User: The target is a C-type lectin domain-containing protein from Bruchini.

Target sequence: MLVYILIFTFILGGRGAPTFSKDGNYGPMVPLVVNGSNMYYFGLIHTGTAVQAEAFCRKHNMDLISIETPEEHAFIEESLLNYMDLNDRHDTCVWTSGRRYDGGNKWIWGATGNPIHYTNWRAGQPDNQQKVENCLELTHLVDSGQIKWSDVPCDYKARYFICEYNNNTLDF

Starting minibinder: NLEKMLIVVEYFANASKTLKKFKKNPDDVTIEEVEEALAQLDEIEEIAKGFSELHREIILENVEYFRERLEAVLAALQ

A model of the two together, with the target as the first chain:
């Protein structure tokens, strides 16, 4: 009984598990998917703010993900469902580079500076709480099983993030 | 080497799936299934030797992460 309880918590990192890293980083990132010249890595252990996730990606010469096409979203969605703990409603949030521009209703991909044209917002999102919800996250919807977009405060602590690396030569 | 990276992606996804199955219901996971996932991690280590330092370091940390957890599952099933 106790051994299974410890393994259970250890395997999936359980809610409230301490953030750990050998060097004070977010911990390991798994390779998620390759799409054309883009490589994506998924951070699955550390809980942090959007700014902390952004800094981690940049430390590794990457950027937080920008999702510019429905095809890109579909690749990311399929891969995320392999890793996310779908039974823990509090650990379904994934940081991206999406940022609300100038406090209004316009959104940009912070990593590229490009306006966001393709969207996949959850129903009712982004809501109009403009002063506090300036960051774009991916979230898993229990009812539909889909990954959708939501706006949240940038100082929220999310479990997951995705770094994007452009590999013009596909040389790893 | 895109083909080898796609294998790495597939094997890590399998390791994650195996761990999630154990969490949901230990009876759904066999010793053979866990041993196969561990063997796939060994293959990832070999593949990673051909990658650049950046990707190799990231990948090997993940191998260590999954190996530790899969070995704990294997011990629990035995």
């Amino acid at each position: 009984m106790l051994v299974y309880i410890l393994i259970f918590t250890f395997i999936l990192g359980g809610r409230g598990a301490p953030t750990f890293s050998k060097d004070g980083n977010y911990g390991p990132m798994v390779p998620l998917v390759v799409n054309g010249s883009n490589m994506y890595y998924f951070g699955l252990i550390h809980t942090g703010t959007a700014v902390q996730a952004e800094a981690f990606c940049r430390k590794h010469n990457m950027d937080l993900i920008s999702i510019e096409t429905p095809e890109e979203h579909a690749f990311i969605e399929e891969s995320l469902l392999n890793y996310m703990d779908l039974n823990d409603r509090h650990d379904t949030c994934v940081w991206t580079s999406g940022r609300r521009y100038d406090g209004g209703n316009k959104w940009i991909w912070g990593a590229t500076g490009n306006p966001i044209h393709y969207t996949n917002w959850r129903a009712g999102q982004p809501d109009n709480q403009q002063k506090v919800e300036n960051c774009l996250e991916l979230t898993h919807l229990v009812d539909s099983g889909q990954i959708k977009w939501s706006d949240v405060p940038c100082d929220y602590k999310a479990r997951y993030f995705i770094c994007e690396y452009n590999n013009n030569t596909l040389d790893f | 080497n895109l083909e080898k990276m796609l294998i790495v992606v597939e094997y890590f996804a399998n390791a994650s799936k195996t761990l999630k199955k154990f969490k949901k219901n230990p009876d759904d996971v066999t010793i053979e299934e866990v041993e196969e996932a561990l063997a796939q991690l060994d293959e990832i280590e070999e593949i990673a030797k051909g990658f650049s330092e950046l990707h190799r370091e990231i990948i090997l940390e993940n191998v260590e992460y999954f190996r530790e957890r899969l070995e704990a599952v294997l011990a629990a099933l035995q």

Advisor: Every structure here, and every gain, loss or neutral effect, is a computational estimate rather than a measurement.

User: Are the binder replacements F22→D, F51→S and E64→A neutral for binding?

Advisor: No, they are predicted to be detrimental, so the starting design remains the reference, meaning the best so far. Binder F22 rests against target Y4, I7 and I11, and binder F51 against target F172, while E64 has no steady partner. The mutant cannot be placed reliably on the target. Losing two aromatic side chains from hydrophobic contacts is a plausible cause.

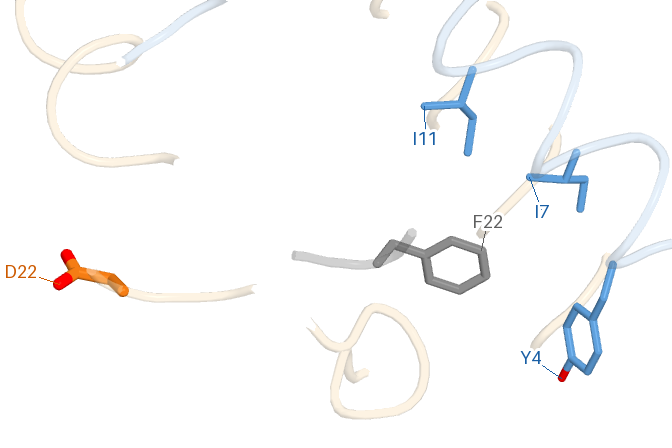
F22→D overlaid on the reference pose near target Y4, I7 and I11, with the old side chain gray, the new one orange and target residues blue. Throughout, dashed lines are the polar contacts of just the one model drawn; the text follows the consensus of the predictions, so the two can differ.

User: Suppose someone swaps in S16→V, K23→V and H55→I. Is that an upgrade?

Advisor: No, a predicted downgrade. In the reference, binder S16 hydrogen-bonds to the target's N82 backbone, K23 forms a salt bridge with target D85, and H55 hydrogen-bonds to target Y41. The mutant has no dependable pose, but none of its new side chains could make those bonds.

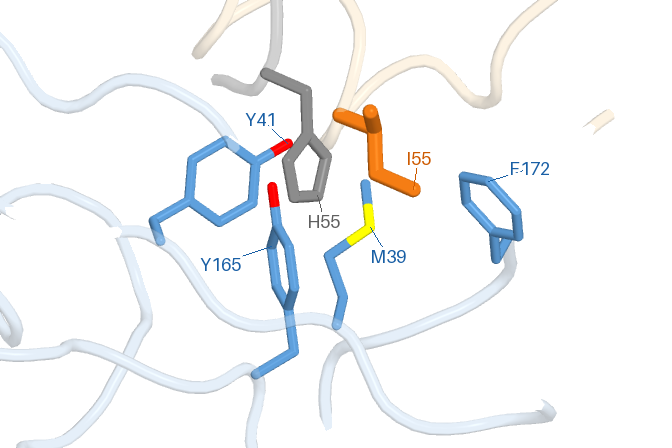
H55→I beside target M39, Y41, Y165 and F172.

User: Is the mutant with L19→R, K23→M and I58→F expected to bind worse than the reference?

Advisor: No, it is predicted to bind far better and becomes the reference. Binder position 19 gives up target I11, and position 23 gives up target F8, L12 and D85. Binder F58 keeps isoleucine's contacts with target M29 and Y41 and adds F56 and H60. Fuller packing in this largely aromatic patch may explain the gain, though the three replacements arrive together.

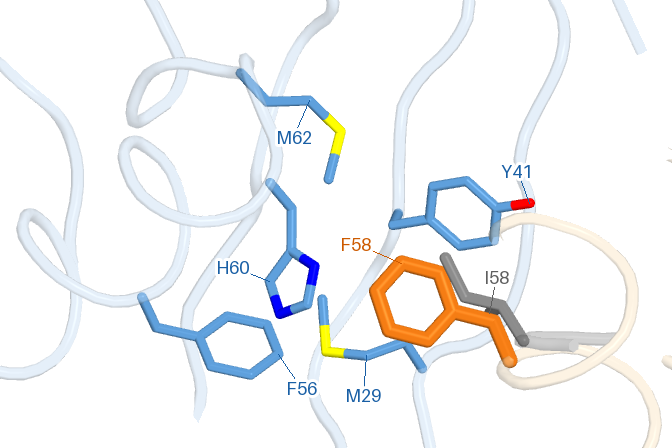
I58→F among target M29, Y41, F56, H60 and M62.

User: Does the mutant with L2→E, F58→I and N62→R show enhanced predicted affinity?

Advisor: No, predicted affinity is greatly diminished. In the reference, binder L2 touches target G36 and F172, and binder N62 hydrogen-bonds to the target's M29 backbone. New charges at both sites and the loss of the F58 ring could each hurt, but there is no trustworthy pose to inspect.

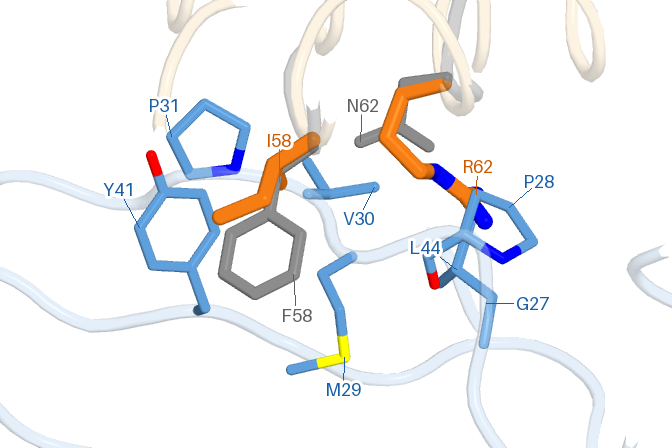
F58→I and N62→R overlaid on the reference pose near target P28, M29, V30 and Y41.

User: Is weaker binding expected with M23→K and F58→I?

Advisor: Yes, much weaker binding is predicted. Binder K23 restores the salt bridge to target D85, but I58 no longer reaches target F56 or H60, and the binder shifts. This mutant differs from the start only by L19→R, so that replacement alone does not seem to account for the earlier gain.

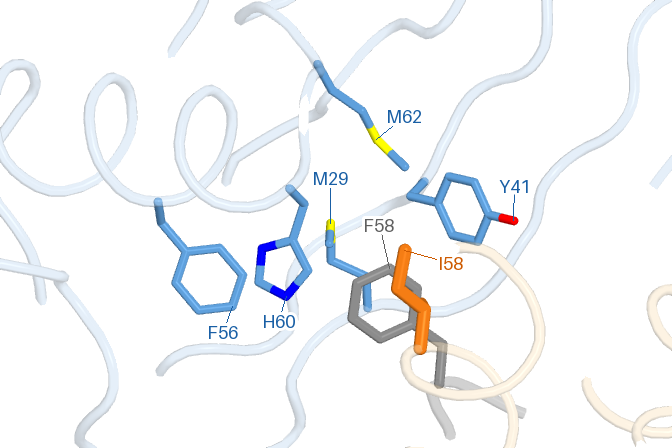
F58→I among target M29, Y41, F56, H60 and M62.

User: True or false: S52→D, F58→I and N62→R would cost some predicted binding.

Advisor: True, the predicted loss is large, and no reliable pose emerges. Binder S52 bonds backbone to backbone with target F172, which aspartate could in principle also do. The other two replacements recur from an earlier poor mutant, casting suspicion on that pair without clearing S52→D.

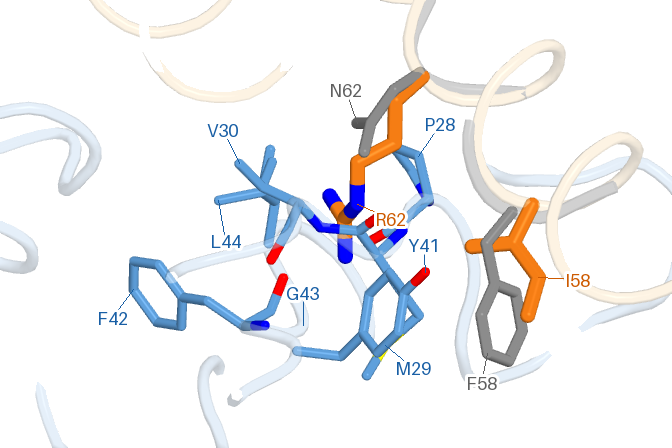
N62→R and F58→I overlaid on the reference pose near target P28, M29, V30, Y41 and L44.

User: Is M5→I with L54→F a neutral change?

Advisor: No, it is computed to be strongly detrimental. Binder M5 nestles among target P31, M39 and F172, while binder L54 leans on target H60. A branched isoleucine may fit less well than flexible methionine, or the new ring may be too bulky. The mutant's placement is too uncertain to tell.

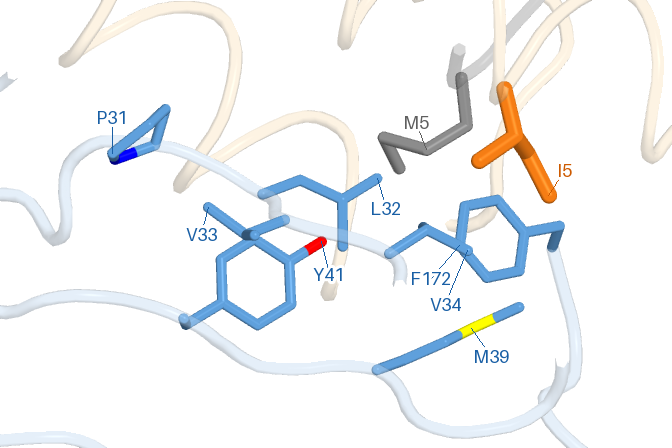
M5→I near target P31, V34, M39 and F172.

User: Would swapping in F12→G, K17→R and K20→E be an upgrade?

Advisor: No, a large predicted downgrade, with no settled pose. Binder F12 covers target P31, K17 grazes target N82, and K20 hydrogen-bonds to the target backbone at L81 and M84. Glycine removes packing and tends to weaken helices, and glutamate cannot donate lysine's hydrogen bonds, so either could contribute.

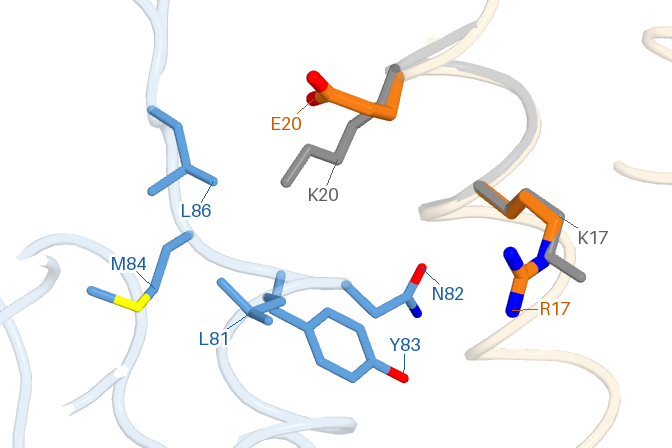
K20→E and K17→R overlaid on the reference pose near target L81, N82, Y83 and M84.

User: Is the mutant with M23→N and N62→A predicted to bind worse than the reference?

Advisor: No, it is expected to bind better, and both replacements carry forward. Binder position 23 has no steady contact either way. Binder A62 gives up the hydrogen bond to target M29 and only brushes target P28, M29 and V30. Elsewhere, binder V9 gains target V33, I59 gains target P31, and R19 forms a salt bridge with target D85. A small, helix-friendly alanine may let the binder settle better, although its effect is not isolated.

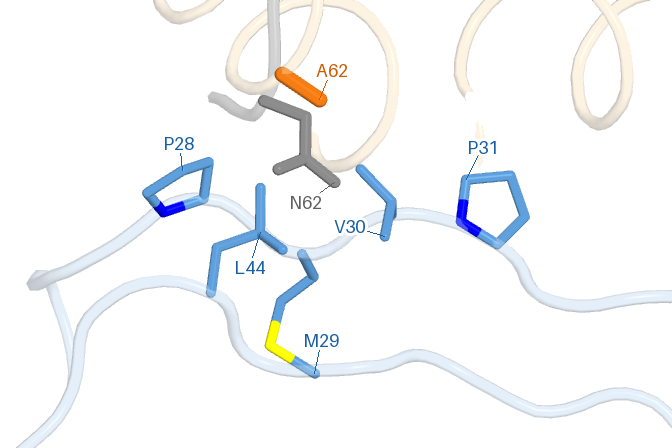
N62→A facing target P28, M29, V30, P31 and L44.

User: Do M5→N, S16→A and E61→K enhance predicted affinity over this new reference?

Advisor: No, computed affinity falls sharply, and the pose is unresolved. Binder N5 would put a polar group among target P31, M39 and F172, and A16 lacks the hydroxyl that bonds to target N82. Binder position 61, beside target P28, also reverses charge. Any of these might be responsible.

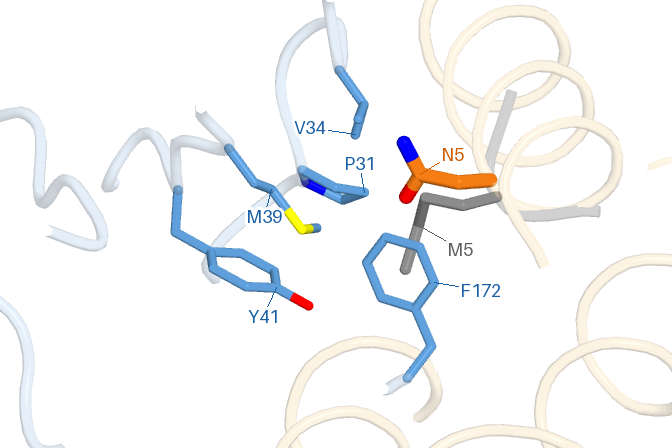
M5→N overlaid on the reference pose near target P31, M39 and F172.

User: Is weaker binding predicted for F58→M alone?

Advisor: No, comparable binding is expected, and the reference stays. Methionine loses target F56 but keeps M29, Y41, H60 and M62, suggesting that this patch does not require an aromatic partner.

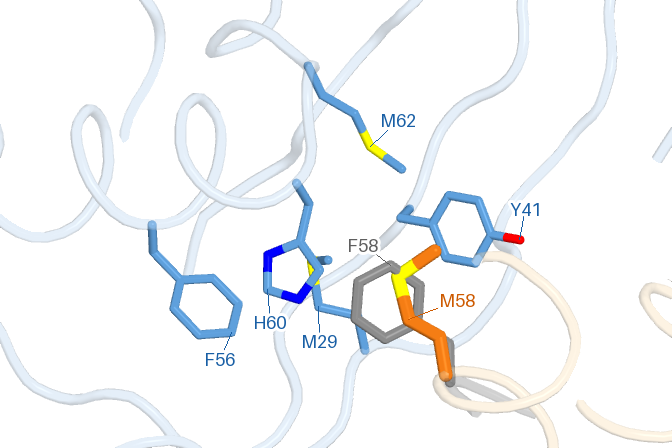
F58→M among target M29, Y41, F56, H60 and M62.

User: True or false: F58→Y would cost some predicted binding.

Advisor: False, predicted binding is retained, though the reference stands. Tyrosine trades target F56 and M62 for F20 and a hydrogen bond to H60. Meanwhile binder L54 loses target H60 and binder I59 loses target P31, so gains and losses may cancel.

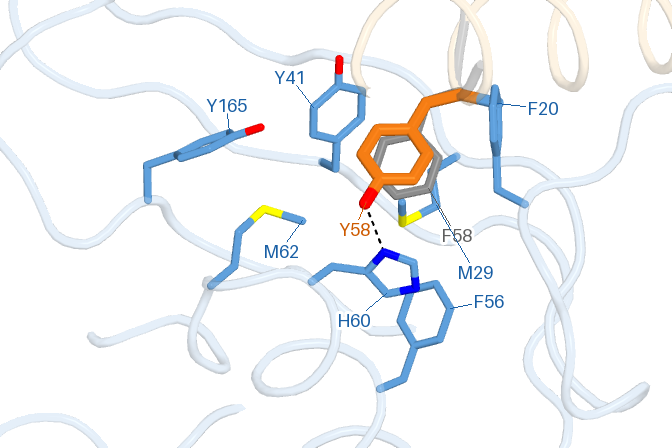
F58→Y near target F20, M29, Y41 and H60.

User: Is L6→S a neutral change?

Advisor: Yes, it is modelled as neutral and is not carried forward. Binder L6 only skims target V34, and serine has no steady contact, so there is apparently little to lose.

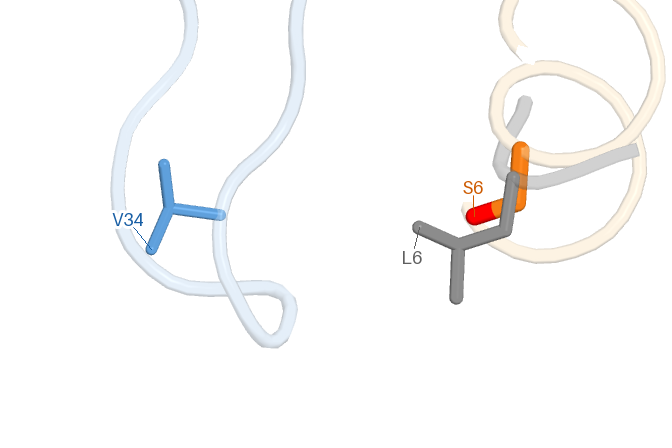
L6→S beside target V34.

User: Suppose someone swaps in L6→Q. Is that an upgrade?

Advisor: No, the prediction is more of a wash, so leucine stays. Glutamine makes glancing contact with target V33 instead of V34, again suggesting a tolerant position at the edge of the interface.

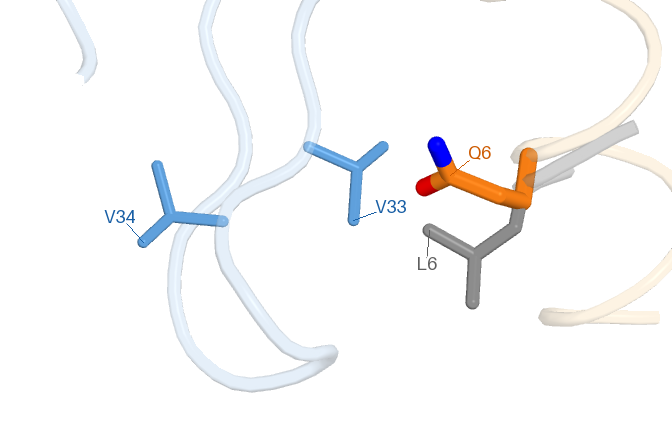
L6→Q beside target V33 and V34.

User: Is the mutant with V9→L, S16→W and E61→M expected to bind worse?

Advisor: Yes, it is predicted to be far worse. Binder L9 still meets target P31, L32 and V33, M61 still meets target P28, and W16 even adds target L44. However, binder A13 loses its backbone hydrogen bond to target Y83, and binder F66 loses contact with the same residue. Extra bulk may disturb the fit, but the contacts do not clearly explain so large a drop.

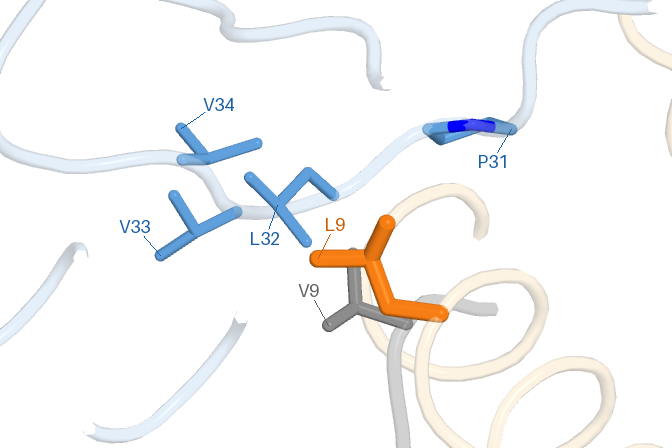
V9→L against target P31, L32, V33 and V34.

User: Does the mutant with L2→I and F12→H show enhanced predicted affinity?

Advisor: No, modelled affinity is comparable, and neither replacement is kept. Binder I2 holds on to target F172 while exchanging V34 for L170. Binder H12 covers target V30 and P31 as phenylalanine does, so a more polar ring seems acceptable.

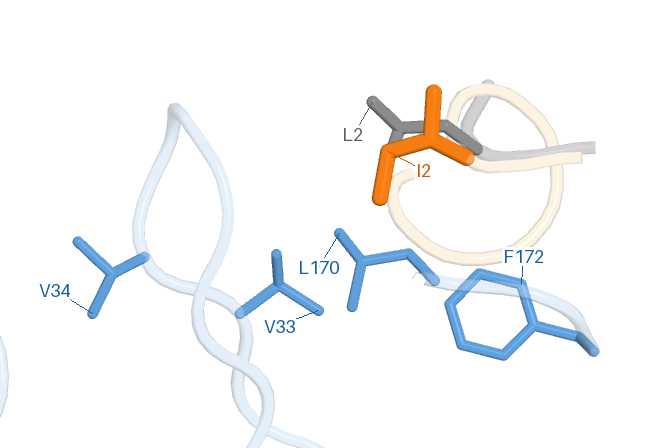
L2→I near target V33, V34, L170 and F172.

User: Is weaker binding expected with F12→I and F58→Q?

Advisor: Yes, far weaker binding is predicted. Binder I12 keeps target V30 and P31 and adds Y83, whereas binder Q58 keeps target M29 and Y41 but loses F56, H60 and M62. The polar glutamine is the likelier cause, though this mutant cannot separate the two replacements.

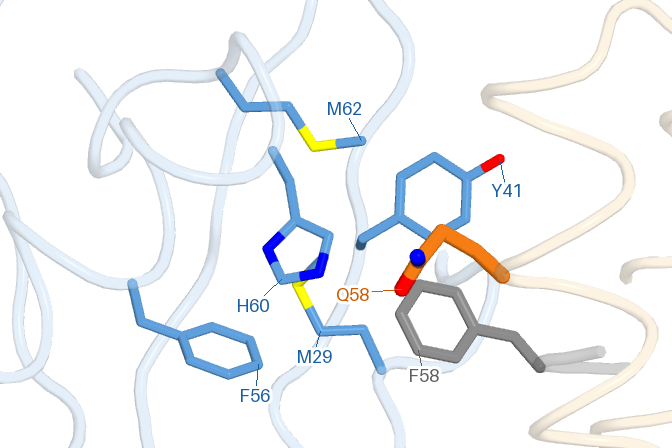
F58→Q among target M29, Y41, F56, H60 and M62.

User: True or false: F58→L would cost some predicted binding.

Advisor: False, it gains predicted binding and becomes the reference. Leucine keeps target M29, Y41 and H60 while releasing F56 and M62. Binder A13, K20 and A62 gain packing against target N82, Y83 and V30 respectively, and binder R19 loses its salt bridge. Perhaps a compact side chain that still reaches target H60 lets both contacting helices sit more snugly.

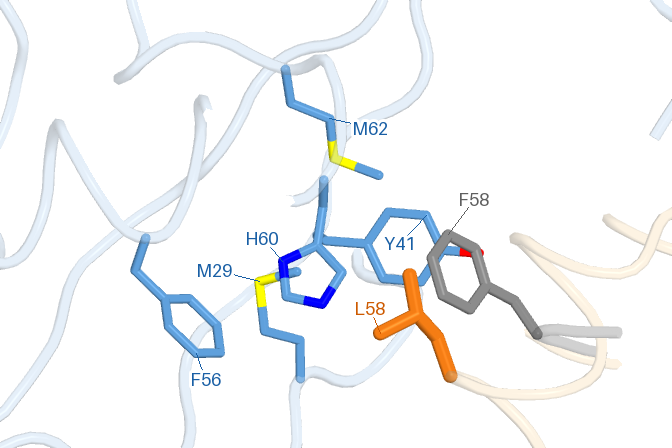
F58→L among target M29, Y41, F56, H60 and M62.

User: Which design is best overall?

Advisor: The one carrying L19→R, K23→N, I58→L and N62→A. Its interface is modelled with confidence, and it is predicted to bind far better than the start.

Final sequence: NLEKMLIVVEYFANASKTRKKFNKNPDDVTIEEVEEALAQLDEIEEIAKGFSELHRELILEAVEYFRERLEAVLAALQ

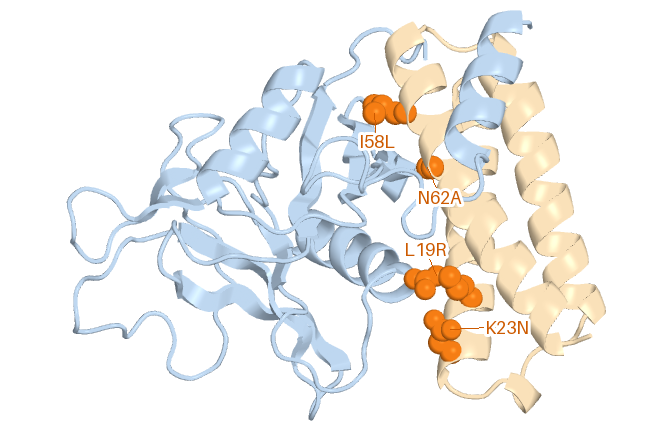
The whole final complex, with the target pale blue, the binder pale orange and side chains that differ from the start as orange spheres.

User: What does this target want from a binder?

Advisor: On the binder's third helix, the predictions favor a largely hydrophobic residue at 58 that reaches target H60 as well as M29 and Y41. Leucine does best, followed by phenylalanine, methionine and tyrosine, which are about equal. The favored design also has a small alanine at 62, H55 bonded to target Y41, and aromatic Y65 and F66 against target L44.

On the first helix, they favor hydrophobic M5 and V9 and a ring at 12 around target P31, with hydrogen-bond donors at 16 and 20 for the target backbone from L81 to M84. In the loop, binder F51 and S52 hold target F172. Binder position 6 tolerates polar residues, and a salt bridge to target D85 appears dispensable.

The predictions disfavor binders with isoleucine or glutamine at 58, arginine at 62, isoleucine or asparagine at 5, glutamate at 20, or a replacement for S16, although each of these warnings comes from mutants with several replacements.